The target is an anti-sigma factor antagonist from Saccharothrix.

Target sequence: MAEQPDVERALSLETTETDGVVVVAVVGEVDMATSPPVRAEVSRRLDARPAALVLDLRRVVFFGTTGISMLVEAEHHARRLGVPLGIAANQACVLRPLAATEVDTLLTVRPDPAAAIEAVLPESQ

Starting minibinder sequence: SPPTKEDLVYAVLPLVDYALAEGRSLTKEELREVLKKYAPGLAGVDIDKAHELFNKLYEEYEEQR

Computed backbone of the complex, before any changes:
């Protein structure tokens, strides 16, 4: 068994896939120390060209400046691949920095993952 | 070619982090000097707009901390 060092980072990820849509749920604090694994997971999932990717931030309790750049980078990456990207968030700690930078105008932000999926995929089933 | 709005955001974000770590805001002149030194490719940004964005973000994050 590998020995676990003192876990100082306060972030976890849970990725699920349903009907070709990947949802990456982020839990905890997004800052310079914790954003690299989020960036890596989002990049890896986008590179597989899913039908869409949703980054679920509803359980984020701190959204530092690195989170803003992370979302811009993810949007650019997604657009380069033709993959729709949605952001699920409903709390002030995420929404206010995005509004202050107007980055929210570059993104598809909805209150929950289902709304984000609906917004980025034309559902004709 | 002039800097875009995204260039402005990218230039300002690290400066907000720096200011929060120092526990104090930055003046417009301090912002200009830091941009010139650490992001010379963005030295052409409108410093008034950069400082305005900086203040909005600094206030937002200071309120959360």
């Amino acid at each position: 068994m590998a020995e676990q060092p003192d876990v100082e980072r306060a972030l976890s990820l849970e990725t699920t896939e349903t009907d070709g849509v990947v949802v990456v749920a982020v839990v905890g604090e997004v800052d310079m120390a914790t954003s690299p694994p989020v960036r890596a997971e989002v990049s890896r999932r986008l590179d597989a060209r899913p039908a869409a990717l949703v980054l679920d931030l509803r359980r984020v309790v701190f959204f530092g400046t690195t989170g803003i750049s992370m979302l811009v980078e993810a949007e650019h990456h997604a657009r380069r691949l033709g993959v729709p990207l949605g952001i699920a968030a409903n709390q002030a700690c995420v929404l206010r920095p995005l509004a202050a930078t107007e980055v929210d105008t570059l993104l598809t932000v909805r209150p929950d993952p289902a709304a984000a999926i609906e917004a980025v995929l034309p559902e004709s089933q | 070619s002039p800097p875009t709005k995204e260039d402005l955001v990218y230039a300002v974000l690290p400066l907000v982090d720096y200011a929060l770590a120092e526990g104090r805001s930055l003046t417009k002149e301090e912002l200009r000097e830091v941009l010139k030194k650490y992001a010379p490719g963005l030295a052409g940004v409108d410093i008034d707009k950069a400082h305005e964005l900086f203040n909005k973000l600094y206030e937002e994050y200071e309120e959360q901390r």

All structures and binding effects described here are computed predictions, not measurements.

## Glu6 to Arg and Glu60 to Asp

Mutating the binder's Glu6 to Arg and Glu60 to Asp is predicted to impair binding. In helix 1, Glu6 hydrogen-bonds to target His76 and rests against Leu106. Arginine instead forms a salt bridge with target Glu75, but approaches the like charge of Arg79. In helix 3, Asp60 keeps the salt bridge to target Arg96 without the packing that the longer glutamate provides, and binder Tyr61 loses touch with target Pro97. Either mutation could be responsible, and the starting sequence remains the working design.

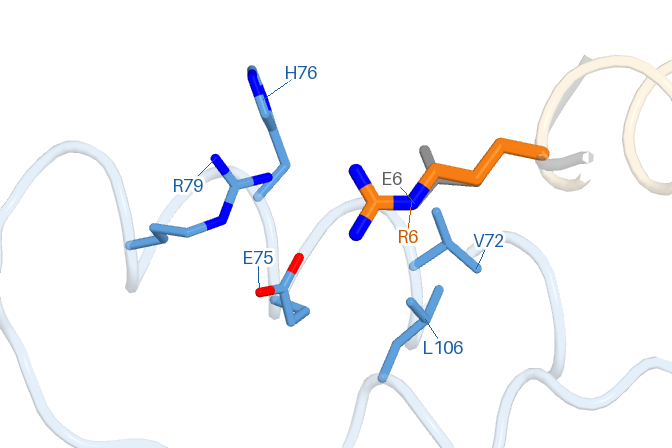
Glu6 to Arg, with the old side chain in gray, the new one in orange, and target residues including Glu75, His76 and Arg79 in blue. Each close-up shows one of several predicted models, with close polar atoms joined by dashes; the discussion ignores those that don't recur across predictions.

## Val9 to Ser

Changing Val9 to Ser in the binder's helix 1 is predicted to be very harmful. Valine sits against target Thr101, which the smaller, polar serine hardly reaches. A new contact between binder Lys56 and target Ala100 does not compensate. The position probably needs nonpolar bulk, so valine stays.

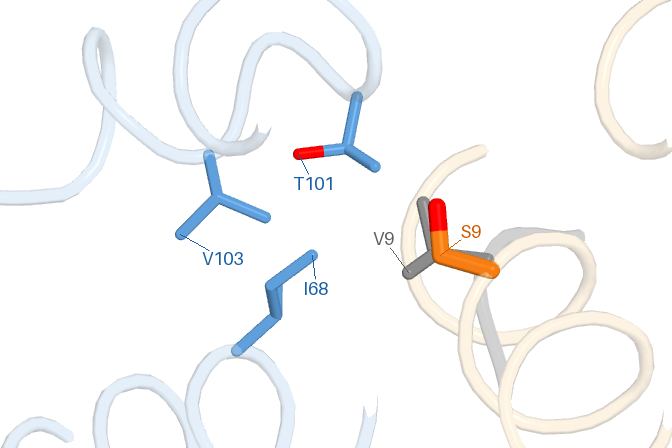
Val9 to Ser, shown with target Ile68, Thr101 and Val103.

## Glu60 to Gln

With binder Glu60 mutated to Gln, the modelled interface improves. Glutamine still lies along target Arg96, although the salt bridge is gone. The binder's neighboring Tyr61 gains a hydrogen bond to the backbone of target Thr65 while losing contact with Pro97. The charge pair is evidently dispensable, perhaps because its attraction does little to repay the cost of stripping water from a carboxylate. This variant becomes the working design.

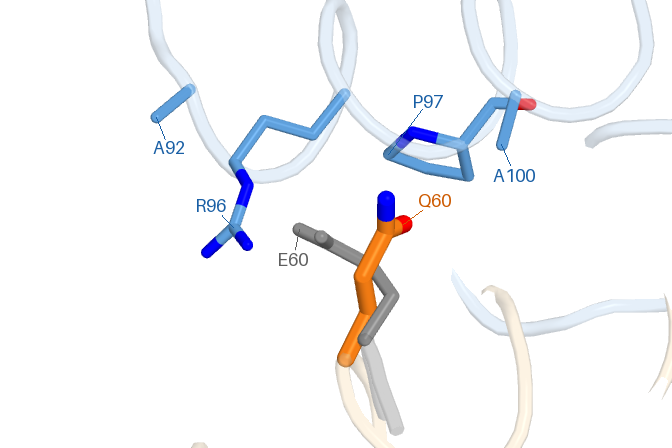
Glu60 to Gln, near target Arg96, Pro97 and Ala100.

## Glu6 to Tyr and Val16 to Asn

Together, Glu6 to Tyr and Val16 to Asn in the binder's helix 1 are predicted to destabilize the complex greatly. Tyr6 gives up the glutamate's contacts with target His76, leaning instead on Val103 and Leu106 and hydrogen-bonding to Thr105. Asn16 only grazes target Thr65, which valine presses against, and binder Tyr61 loses its bond to that residue's backbone. Looser packing around Thr65 is a plausible cause, but the two mutations cannot be judged separately. Neither is kept.

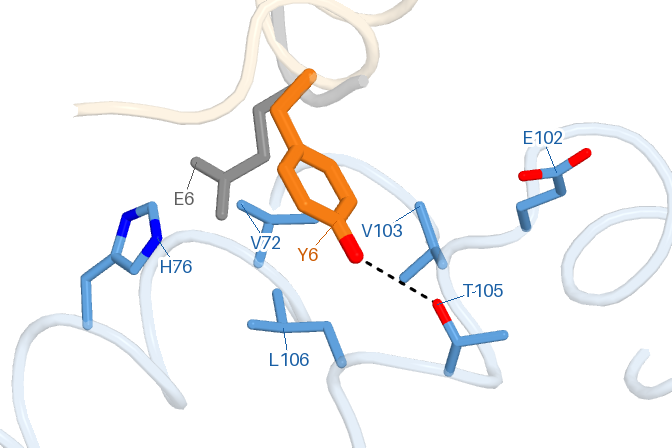
Glu6 to Tyr, among target His76, Val103, Thr105 and Leu106.

## Leu13 to Ser

The variant with binder Leu13 mutated to Ser is predicted to bind far more weakly. From helix 1, leucine spans Thr65, Ile68 and Ser69 on a target helix. Residue 13 now touches only Thr65, adding a hydrogen bond through the backbone, and binder Asp17 loses its packing there. Other helix 1 residues pick up contacts, but apparently cannot replace a large nonpolar side chain fitted to this patch. Leucine is retained.

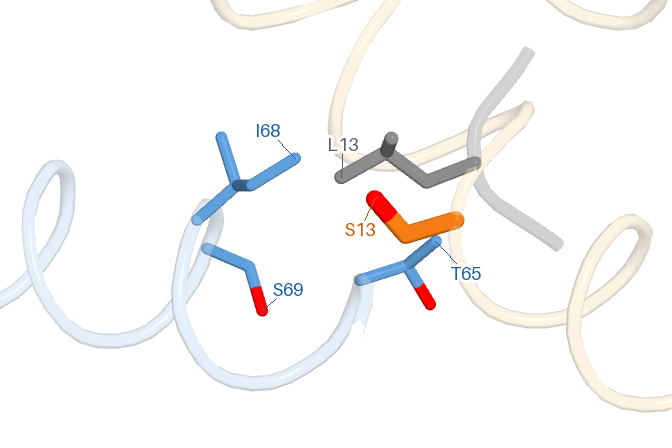
Leu13 to Ser, facing target Thr65, Ile68 and Ser69.

## Gln60 to Val and Tyr61 to Val

Mutating both Gln60 and Tyr61 to Val in the binder's helix 3 is predicted to impair binding severely. Val60 touches target Pro97 as well as Arg96. Val61 keeps the tyrosine's contacts with target Phe62 and Gly64, but loses the packing against Thr65 and the hydrogen bonds to the backbone of Phe63 and Thr65. Removal of the ring and its hydroxyl is the likelier cause, though this variant does not isolate it. The working design is unchanged.

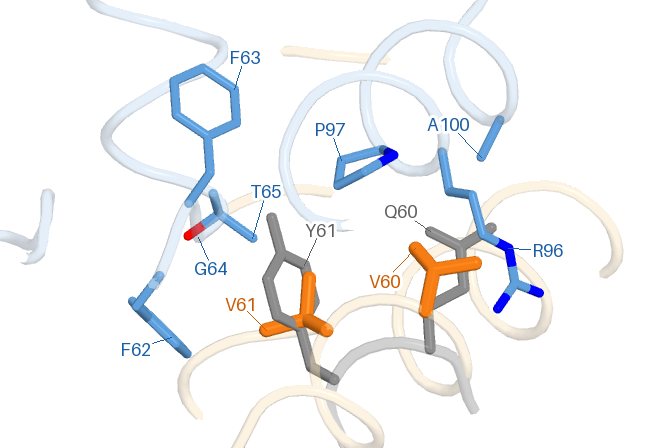
Tyr61 to Val and Gln60 to Val, with target Phe62 through Thr65, Arg96 and Pro97.

## Glu6 to Arg

On its own, binder Glu6 to Arg is predicted to be harmful. The hydrogen bond and packing with target His76 give way to a salt bridge with Glu75, again close to the target's Arg79. The lost contacts and nearby positive charge seem to outweigh the new ion pair. This mutation may therefore account for at least part of the first variant's decline. Glu6 stays.

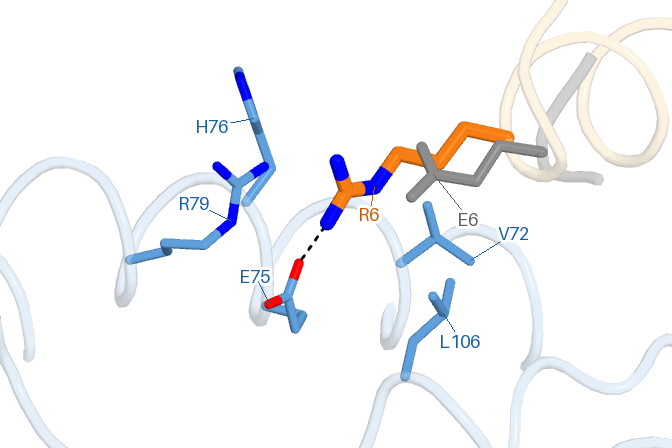
Glu6 to Arg, beside target Glu75, His76 and Arg79.

## Tyr10 to Phe and Gln60 to Val

Combining Tyr10 to Phe with Gln60 to Val in the binder is predicted to stabilize the complex. In helix 1, Tyr10 touches target Val72, whereas phenylalanine also reaches Ser69 and Glu73. Val60 covers target Pro97 along with Arg96. Nearby, binder Leu57 meets target Ile68, and Tyr61 regains Pro97 and adds a hydrogen bond to the Gly64 backbone.

Both mutations remove polar groups and extend packing, so the credit cannot be divided. Valine is clearly acceptable at 60, which further implicates the loss of Tyr61 in the double-valine variant. Both mutations enter the working design.

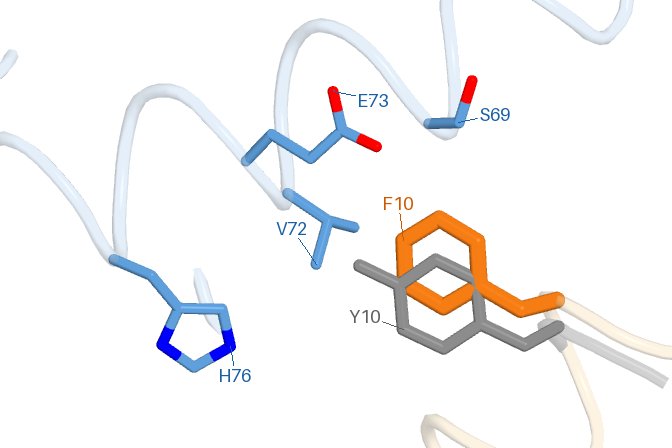
Tyr10 to Phe, alongside target Ser69, Val72 and Glu73.

## Leu31 to Ala

Leu31 to Ala, in the binder's helix 2, is predicted to improve binding. Neither side chain makes lasting contact with the target. Elsewhere, binder Val9 gains target Val103, while Phe10 loses Glu73. A smaller residue might let the binder's helices settle differently, but the contacts offer no clear explanation. Ala31 is carried forward.

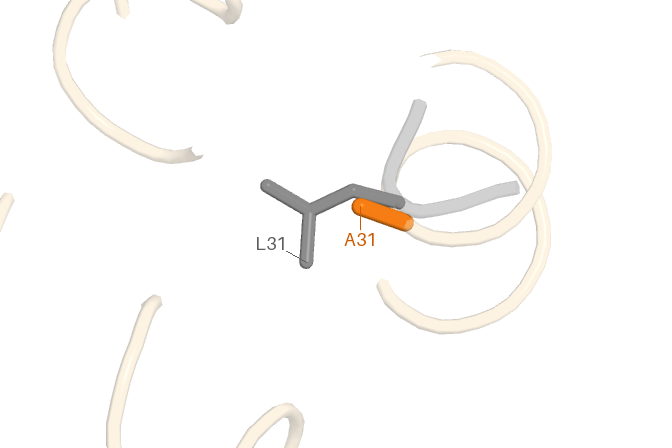
Leu31 to Ala, with no target residue near enough to be drawn.

## Tyr61 to Asp

When binder Tyr61 is mutated to Asp, the modelled interface deteriorates sharply. Tyrosine hydrogen-bonds to the target backbone at Phe63, Gly64 and Thr65 and nestles against Gly64, Thr65 and Pro97. With aspartate, the prediction yields no reliable binding arrangement, so new contacts cannot be described. Like valine, aspartate lacks the ring and the reach that probably make tyrosine an anchor here. The mutation is discarded.

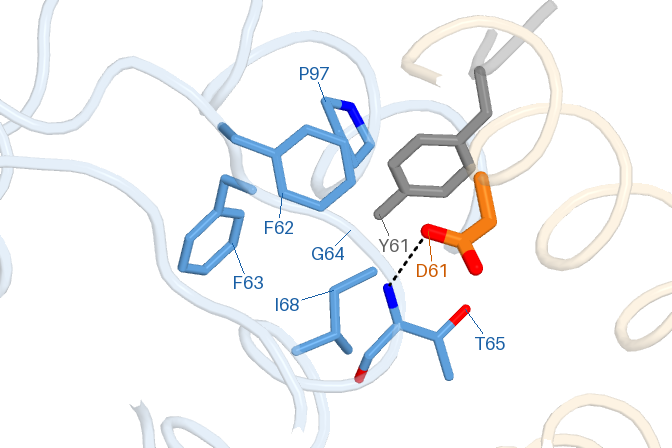
Tyr61 to Asp, with target Phe62 through Thr65, Ile68 and Pro97.

## Lys36 to Glu and Gln64 to Met

The binder mutations Lys36 to Glu and Gln64 to Met are together predicted to be harmless, though without benefit. Position 36, in helix 2, stays clear of the target with either charge. Near the end of helix 3, methionine touches target Cys93 just as glutamine does. The unchanged contacts fit the neutral result, and neither mutation is adopted.

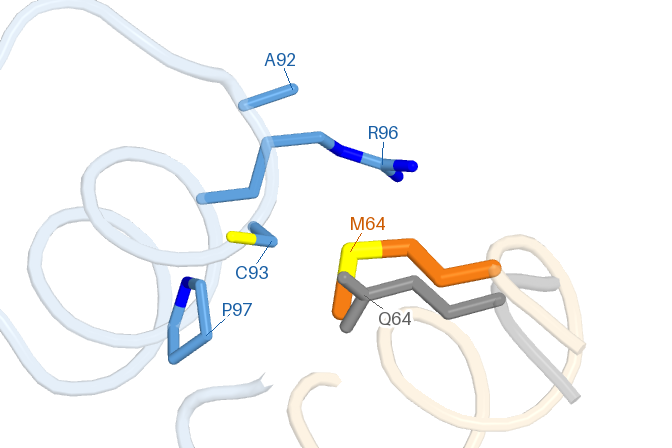
Gln64 to Met, near target Ala92, Cys93, Arg96 and Pro97.

## Leu13 to His

Binder Leu13 to His is predicted to destabilize the complex markedly. Histidine lies against target Thr65 and Thr66, hydrogen-bonding to the former and to the backbone of the latter, but abandons Ile68 and Ser69. Binder Asp17 again loses its packing against Thr65. Since a small and a large polar residue both fare badly despite new hydrogen bonds, the site appears to need leucine's nonpolar shape. The working design keeps Leu13.

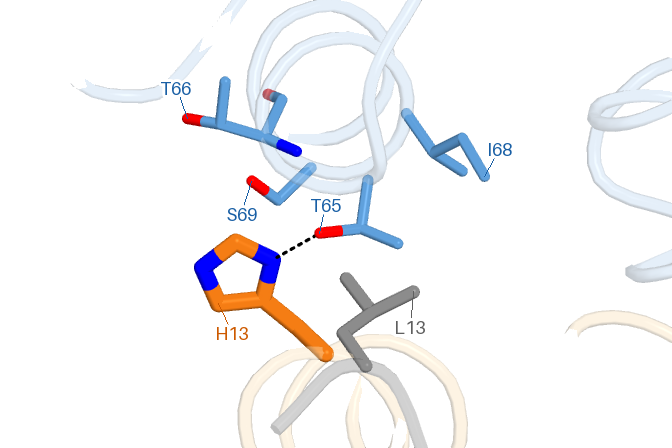
Leu13 to His, facing target Thr65, Thr66, Ile68 and Ser69.

## Glu62 to Met

Mutating binder Glu62 to Met leaves predicted binding essentially unchanged. Although it follows Tyr61 in helix 3, this position engages the target with neither side chain, which probably explains its tolerance. Glutamate remains.

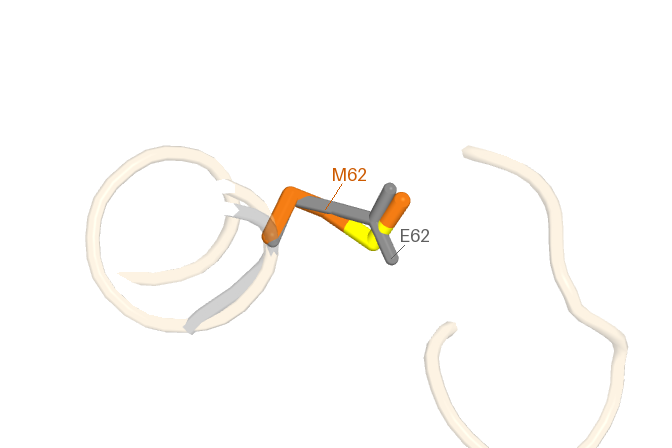
Glu62 to Met, with no target residue within drawing range.

## Val60 to Asp

With Val60 changed to Asp, the binder is predicted to bind more weakly. Valine rests on target Arg96 and Pro97, whereas aspartate merely brushes Arg96 and Ala100. Binder Tyr61 also loses Pro97, and Gln64 loses target Cys93. As the change from glutamate to glutamine suggests, this position seems to profit more from neutral packing than from a charge opposite to that of Arg96. Valine is kept.

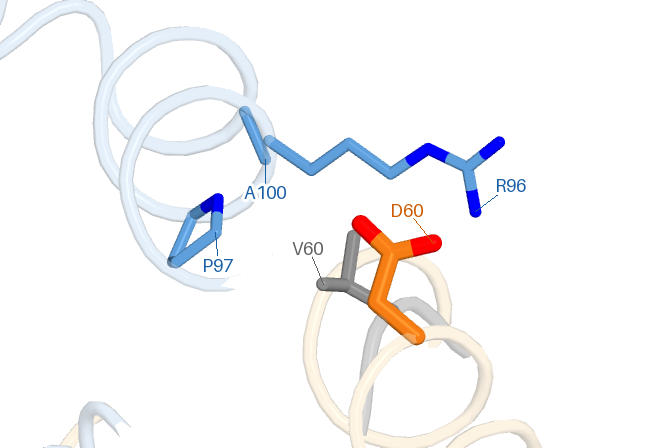
Val60 to Asp, opposite target Arg96, Pro97 and Ala100.

## Tyr58 to Phe

Tyr58 to Phe, in the binder's helix 3, is predicted to be neutral. Neither ring is in sustained contact with the target, so removing the hydroxyl costs no interaction with it. The working design stays as it is.

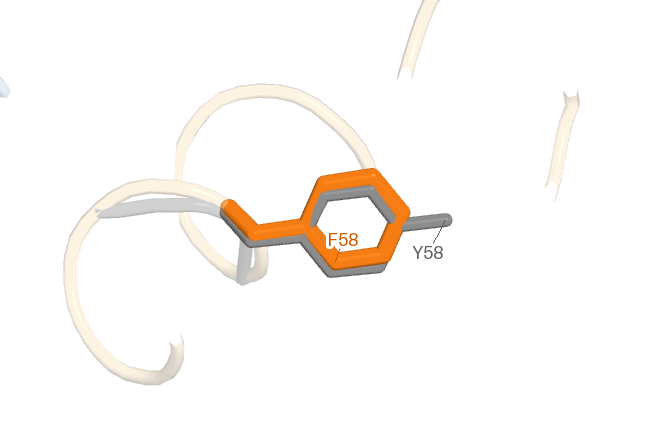
Tyr58 to Phe, with no target residue close enough to appear.

## Asp46 to Asn

Changing binder Asp46 to Asn makes little difference to the modelled interface. This loop position forms no persistent target contact, charged or uncharged. The mutation is not taken forward.

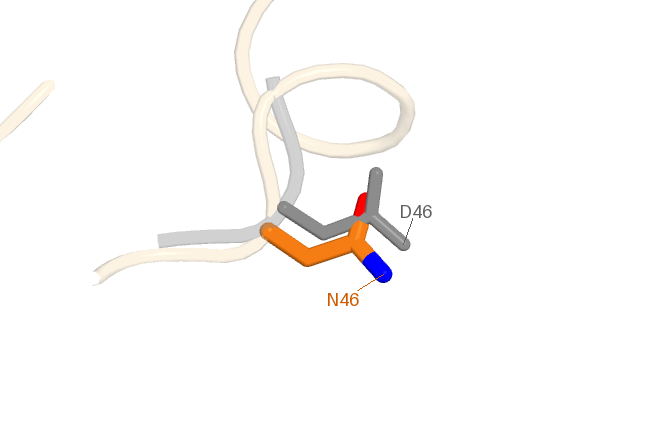
Asp46 to Asn, with no target residue near enough to show.

## Pro14 to Val and Tyr58 to Phe

Pairing Pro14 to Val with Tyr58 to Phe in the binder is predicted to be helpful. Neither position holds a contact with the target before or after, yet the interface shifts. Binder Lys5 gives up its salt bridge with target Glu102 and settles against Leu106, while binder Lys49 takes over the pairing with Glu102. Binder Glu6 trades its hydrogen bond to target His76 for packing against Val72, and Gln64 leaves target Cys93.

Because Tyr58 to Phe alone is neutral, the gain points to Val14, by itself or in combination. Proline lacks the backbone NH needed for regular helical hydrogen bonding, so replacing it may reshape helix 1 beside Leu13. Both mutations are kept.

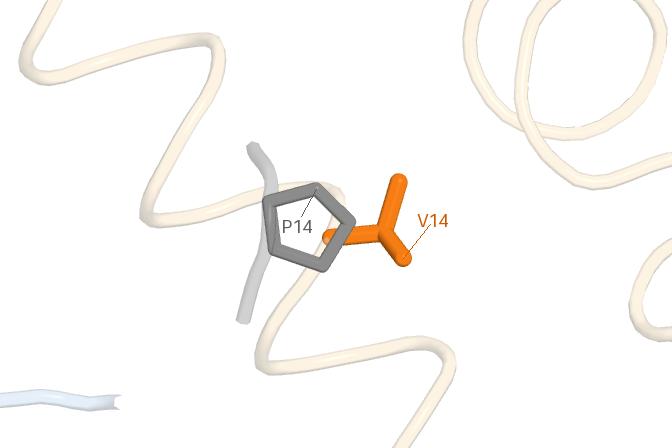
Pro14 to Val, with no target residue lying close enough to be drawn.

## What the target favors

The best design overall carries Tyr10 to Phe, Pro14 to Val, Leu31 to Ala, Tyr58 to Phe and Glu60 to Val. It is predicted to bind far more tightly than the starting design, and its interface is modelled with confidence.

Final sequence: SPPTKEDLVFAVLVLVDYALAEGRSLTKEEAREVLKKYAPGLAGVDIDKAHELFNKLFEVYEEQR

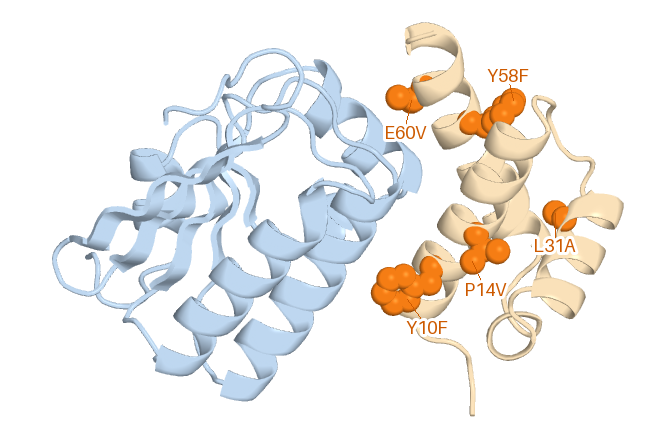
The whole final complex, with the target in pale blue, the binder in pale orange, and side chains that differ from the start as orange spheres.

The predictions favor a largely nonpolar face built from binder helices 1 and 3. On helix 1, they favor leucine at 13 against target Thr65, Ile68 and Ser69, and valine at 9 near target Thr101 and Val103. Binder Phe10 covers target Ser69 and Val72, while Val16 and Asp17 meet target Thr65, though these are not tested singly.

On helix 3, they favor tyrosine at 61, whose ring and hydroxyl suit the exposed backbone from target Phe63 to Thr65 and the adjacent Pro97. Position 60 does best with an uncharged side chain against target Arg96 and Pro97. Binder Leu57 adds nonpolar contact with target Ile68, Pro97, Ala100 and Thr101. Salt bridges join binder Lys49 to target Glu102 and binder Glu63 to target Arg96, but their worth is untested.

The predictions argue against polar replacements at binder positions 9 and 13, short side chains at 61, acidic residues at 60, and arginine at 6 near target Arg79. Positions away from the target are often indifferent, although 31 and probably 14 appear to matter indirectly. Above all, the predictions favor keeping close nonpolar packing and the Tyr61 anchor over trading them for a new hydrogen bond or charge pair.